Engineer: The target is 8-oxo-dGTP diphosphatase, an enzyme that breaks down an oxidized nucleotide. Our binder is a helical minibinder of 64 residues.

Target: MEKKHLHIAAGIIRNTQHEIFITQRHADAHMGGVWEFPGGKVEQEETPEQALIRELQEEIGITVIHYDLVKTVEHDFPDRLITLYFFLVDEWENEPFGKEGQLSRWVLQKDLIADEFPPANRSIVALLTA

Starting binder: GAEEVRRIFFELFEADRQGREPSPELTREIREAYEFLARKPDLTYFQVQLFIFLGVYLRKIAAQ

This is the structural model for those sequences.
């Protein structure tokens, strides 16, 4: 195997009102607002599920109780293979917030706008809004 | 550097959202940023998203 394989876990945090928690790394409103789902890299000796739980605690301060894998997306580039695991998280403890200083908002699932997300997230947004 | 890659990301994102093609100068910068990220031994979560975005764009124009 000649190229690195990166694994990424991302959380679709959905409350009982069917709102989804999304974050934005750069708070400069003039930049047009690039939104993303919280998550991070799967580290050595970790499963994608373990990375999800760790990253959501680190980034948005929640303790995950319940999750389901809902979509896997692969990007096969000459230099890297990248696999993104999208988990629906529908039960947790604590109120999520931008623990790393990021902006955040709750958005109704049906009101998500794919063009506000990077391409890596657009297929999951399409799934969520179908 | 990191600041330059972030600028390139936002310029490409804005062009894409508006349905505009990046300039030849921006396209050259995109190739340079992609190669920079491709050679890094480790990427942050944000840099992975940048890498995917840049790579998808470059694949699109290579197919034209």
């Amino acid at each position: 195997m000649e190229k690195k394989h990166l694994h990424i876990a991302a959380g679709i945090i959905r409350n009982t009102q069917h709102e989804i928690f999304i974050t934005q790394r750069h708070a400069d409103a003039h930049m047009g607002g690039v939104w993303e789902f919280p998550g991070g890299k799967v580290e050595q000796e970790e499963t994608p599920e373990q990375a999800l739980i760790r990253e959501l605690q680190e980034e948005i301060g929640i303790t995950v109780i319940h999750y389901d894998l809902v979509k896997t997306v692969e990007h096969d580039f000459p230099d890297r293979l990248i696999t993104l695991y999208f988990f629906l998280v529908d039960e947790w403890e604590n109120e999520p917030f931008g623990k790393e200083g990021q902006l955040s908002r709750w958005v109704l699932q049906k009101d998500l706008i794919a063009d506000e997300f990077p391409p890596a997230n657009r297929s999951i947004v399409a799934l969520l809004t179908a | 550097g990191a600041e330059e890659v972030r600028r390139i990301f936002f310029e490409l994102f804005e062009a894409d959202r508006q349905g505009r093609e990046p300039s030849p100068e921006l396209t050259r910068e995109i190739r340079e940023a992609y190669e920079f990220l491709a050679r890094k031994p480790d990427l942050t979560y944000f840099q992975v998203q940048l890498f995917i975005f840049l790579g998808v764009y470059l694949r699109k124009i290579a197919a034209q």

Where do they meet?

Analyst: The site spans target strands bearing I8, F77, R80 and I82, loops bearing V34 and P118, and a helix bearing P119 to R122. All structures and outcomes here are computed, not measured, with each effect judged by scoring a predicted interface.

Engineer: How does the candidate F53V/G55A, in the binder's helix 3, fare?

Analyst: It ranks worse than the start. Binder V53 still touches target P119, and A55 rests against target F77, but binder P41 loses its backbone hydrogen bond to target K4. Removing the ring may be costly, though neither replacement is isolated.

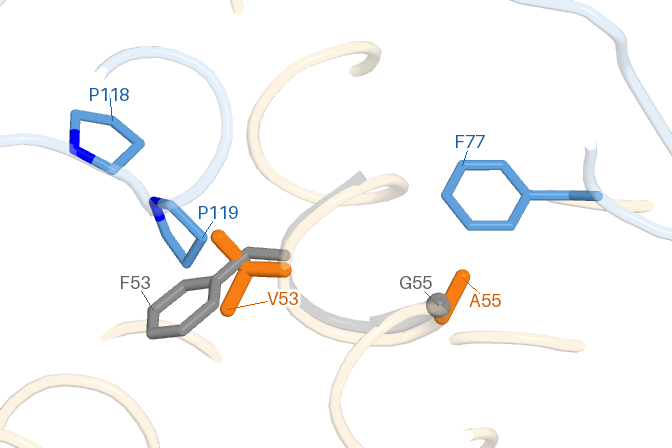
F53V/G55A near target F77 and P119, with old side chains gray, new ones orange and target residues blue. Here and below, any dashes link polar atoms that lie close in one sampled model; the text counts only contacts that most of the models share.

Engineer: What about Y45K, in the same helix?

Analyst: It scores about level with the start. Tyrosine lies against target I8, G39 and G40 and hydrogen-bonds to the F37 backbone. Lysine bonds to the target's G39 backbone and forms a salt bridge with E59, which may compensate.

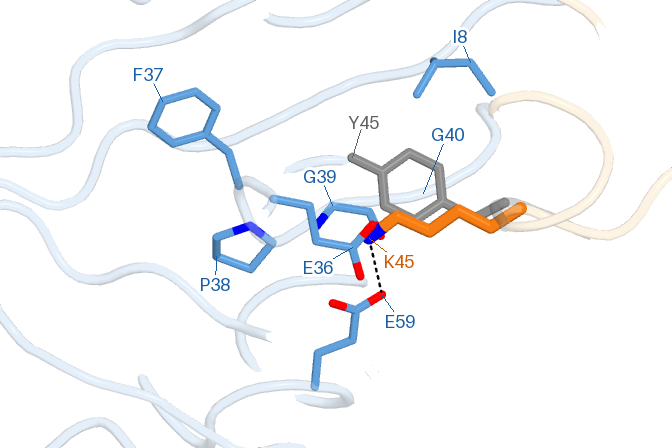
Y45K beside target I8, G39 and E59.

Engineer: And P41E/D42N, in the loop before helix 3?

Analyst: The ranking hardly moves. Binder E41 gains a salt bridge with target K4, while N42 gives up the one with target K41, plausibly an even trade.

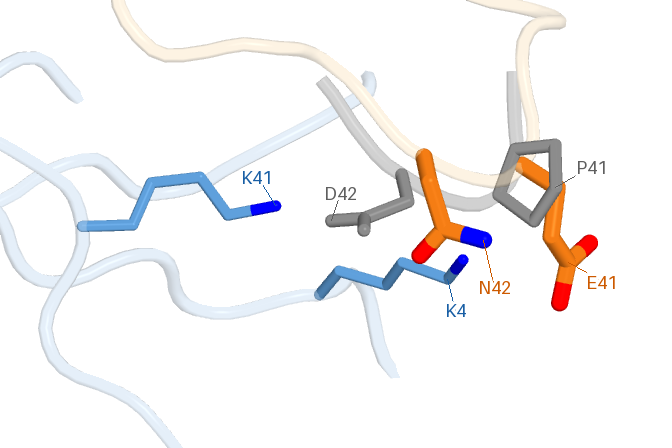
P41E/D42N with target K4 and K41.

Engineer: What does R17Q/I52Y do?

Analyst: It scores far below the start. In helix 1, Q17 bonds to the target backbone at D115 instead of G32. In helix 3, Y52 hydrogen-bonds to target H75 and reaches L84 and P119 but leaves I82. A bulky, polar-tipped ring may fit poorly in this largely nonpolar spot, though either replacement could be responsible.

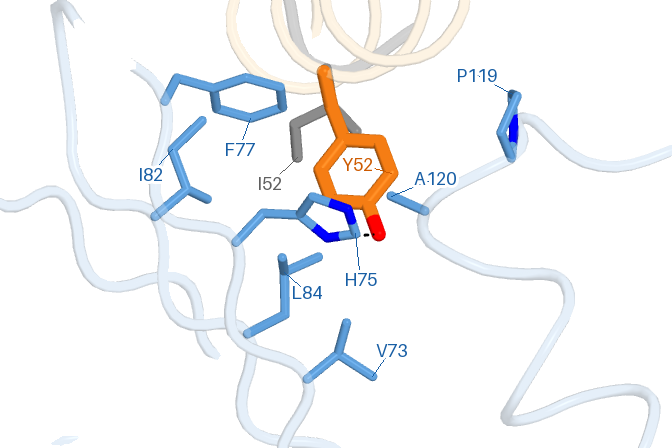
I52Y among target H75, F77, I82 and A120.

Engineer: How about V56L, in helix 3?

Analyst: It ranks better and is carried forward as the best design so far. Valine only grazes target H75 and F77, whereas leucine settles against F77. Its extra reach probably covers more of that ring.

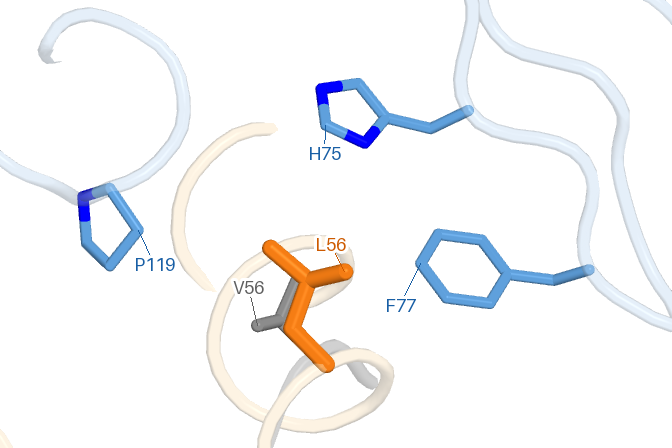
V56L near target H75 and F77.

Engineer: And adding F9Y/Q49Y?

Analyst: That roughly ties with the best design so far. In helix 1, Y9 keeps target V34 but loses P118. In helix 3, Y49 trades a hydrogen bond to target E36 for one to N121, also touching P118 and A120. A gain and a loss could be cancelling.

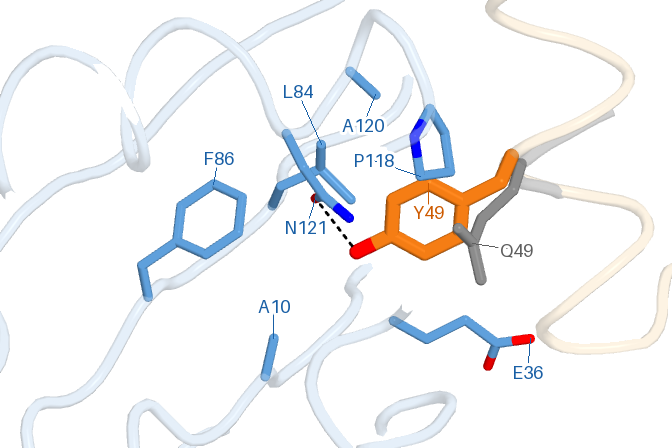
Q49Y with target E36, P118, A120 and N121.

Engineer: What happens with L43G, in the loop?

Analyst: By the model, it is less likely to bind. The backbone bond to target K41 survives, but leucine's contact with target R80 disappears. Glycine may also loosen the loop.

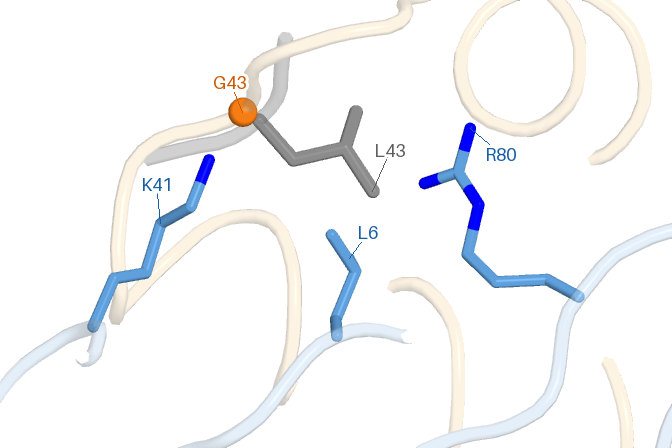
L43G beside target K41 and R80.

Engineer: And F13Y, in helix 1?

Analyst: It is inferior by the score. The ring stays against target V34, and tyrosine adds hydrogen bonds to the target backbone at G33, D115 and E116. Those contacts don't explain the drop; perhaps stripping water from the hydroxyl costs more than they return.

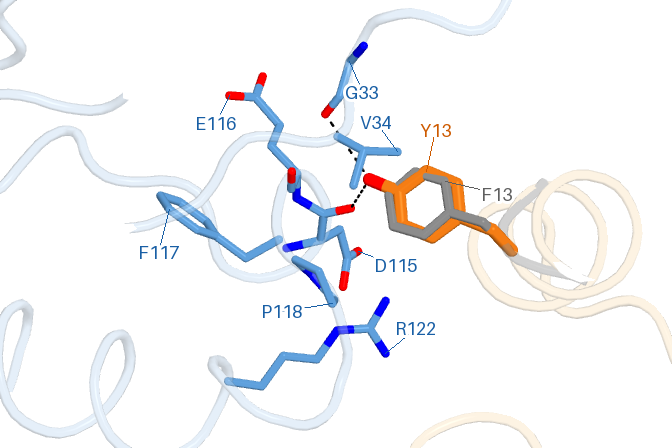
F13Y among target G33, V34, D115 and E116.

Engineer: Where does F10L/Q49D land?

Analyst: About even with the best design so far. In helix 1, L10 touches target D28 instead of M31. Binder D49 meets target P118 but replaces the hydrogen bond to E36 with a close approach of like charges, apparently tolerated in this pairing.

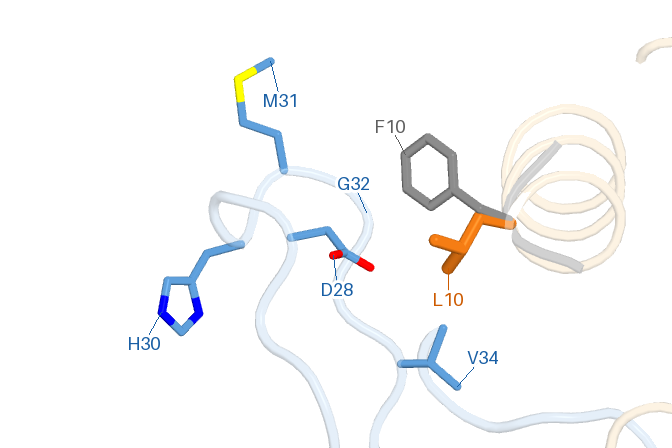
F10L near target D28 and M31.

Engineer: What about L43D/Y45E?

Analyst: This candidate ranks worse. Binder D43 gains a salt bridge with target R80, but binder D42 loses its own with target K41, and E45 sits near the target's acidic E36 and E59. Repulsion would fit the tolerance of lysine at 45, though losing L43 may also contribute.

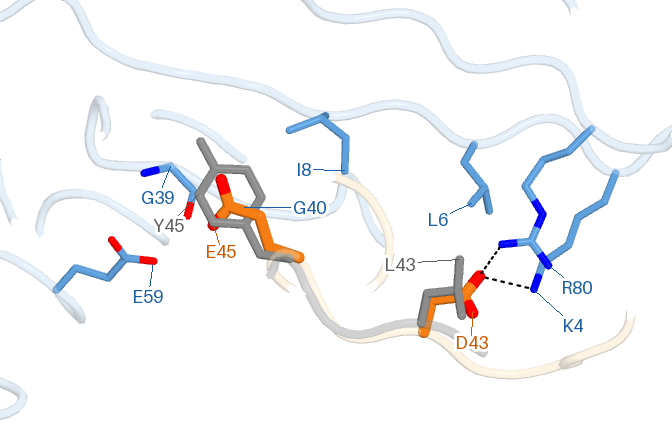
L43D/Y45E with target G39, E59 and R80.

Engineer: And F9L?

Analyst: It scores below the best design so far. Phenylalanine touches target V34 and P118, while leucine holds no lasting contact, presumably lacking the reach.

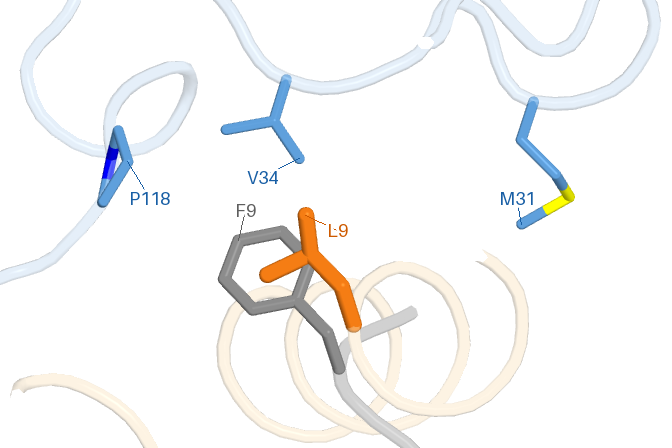
F9L near target V34 and P118.

Engineer: How does R6Y, in helix 1, compare?

Analyst: Its rank is essentially unchanged. Arginine has no consistent partner in the best design so far; tyrosine leans on target M31, which seems to add little.

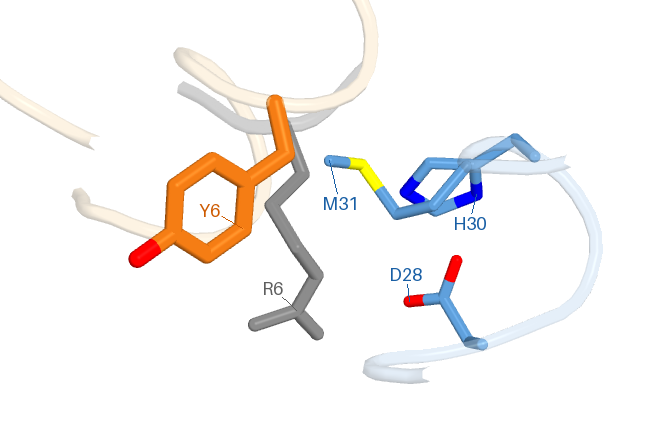
R6Y beside target D28, H30 and M31.

Engineer: What does V48L do in helix 3?

Analyst: It makes binding less likely, by the model. Valine sits against target I8 and I82; leucine keeps both and adds L6 and K41. The longer side chain may crowd a space that valine already fills.

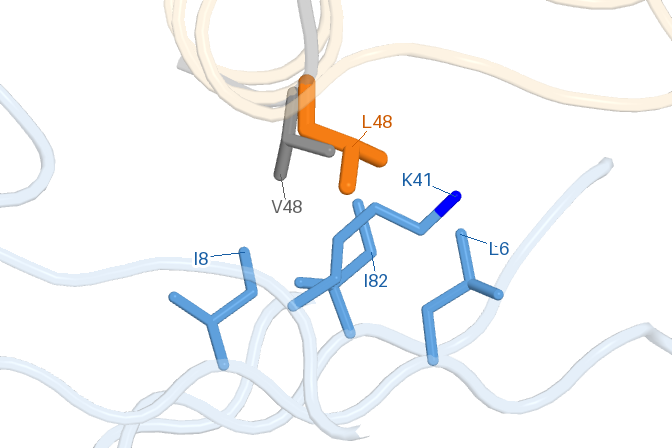
V48L among target L6, I8, K41 and I82.

Engineer: And A38P/L56S?

Analyst: It ranks far worse. In helix 2, P38 loses contact with target D79, while in helix 3, S56 scarcely reaches target F77. Binder Y34 loses its hydrogen bond to target D79, and binder L37 and L43 let go of target R80. Proline may distort the helix while serine uncovers the ring, but their shares can't be separated.

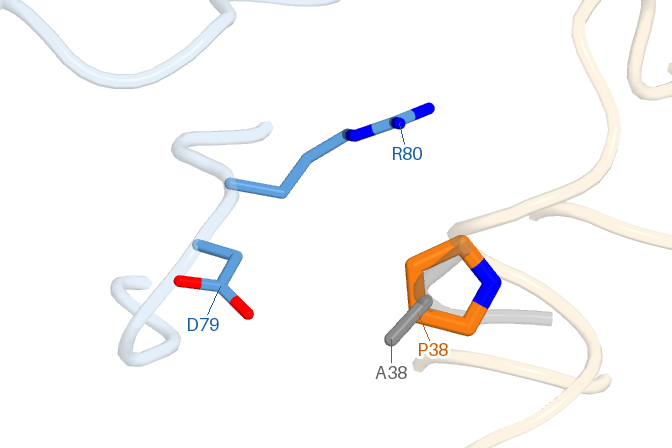
A38P with target D79 and R80.

Engineer: What about R59E, in helix 3?

Analyst: It scores about the same as the best design so far. Glutamate keeps the contact with target F77 but drops the hydrogen bond to the D76 backbone, suggesting that bond matters little.

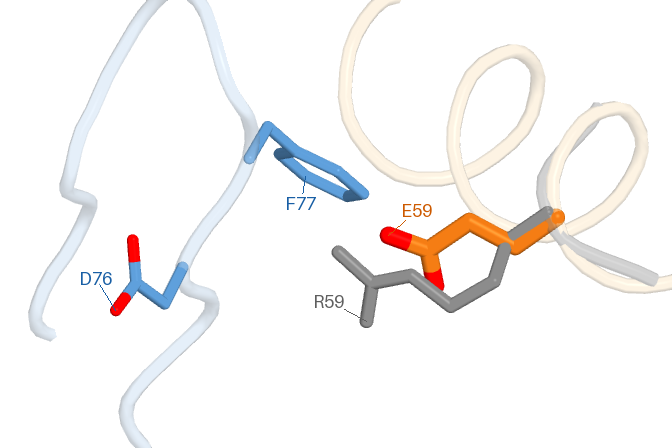
R59E beside target D76 and F77.

Engineer: And V5A/Q49F?

Analyst: It is superior by the score, and both replacements are kept. Position 5, in helix 1, has no stable target contact either way. Binder F49 gives up the bond to target E36 and nestles against L84, P118, A120 and N121. That largely nonpolar fit is the likelier cause, though no candidate isolates it.

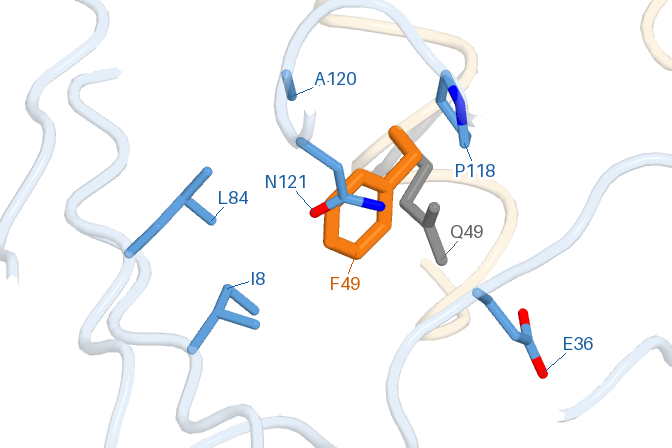
Q49F among target L84, P118, A120 and N121.

Engineer: Which design is best overall?

Analyst: The one carrying V5A/Q49F/V56L. It ranks far better than the start, and its interface is predicted with confidence.

Final binder: GAEEARRIFFELFEADRQGREPSPELTREIREAYEFLARKPDLTYFQVFLFIFLGLYLRKIAAQ

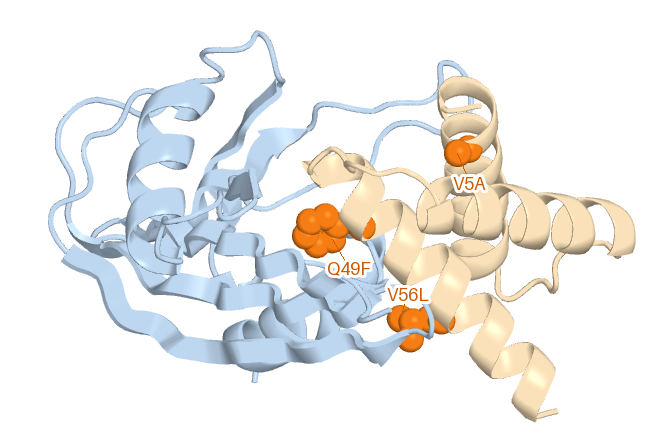
The final complex, with the target pale blue, the binder pale orange and the V5A/Q49F/V56L side chains as orange spheres.

Engineer: So what does this target want from a binder?

Analyst: The predictions favor a nonpolar face with carefully sized side chains. In helix 1, that means phenylalanines at 9 and 13 against target V34. In helix 3, it means valine at 48 against target I8 and I82, and leucine at 56 against target F77. Paired replacements also point, less firmly, to binder F49, I52 and F53. Around the loop, binder L43 and nearby backbone hydrogen bonds hold target R80, while position 45 accepts tyrosine or lysine.

They disfavor leucine at binder positions 9 or 48, tyrosine at 13 and glycine at 43. From paired evidence only, be wary of proline at 38, acids at 43 and 45, tyrosine at 52 and serine at 56. Extra contacts or hydrogen bonds alone do not ensure better predicted binding.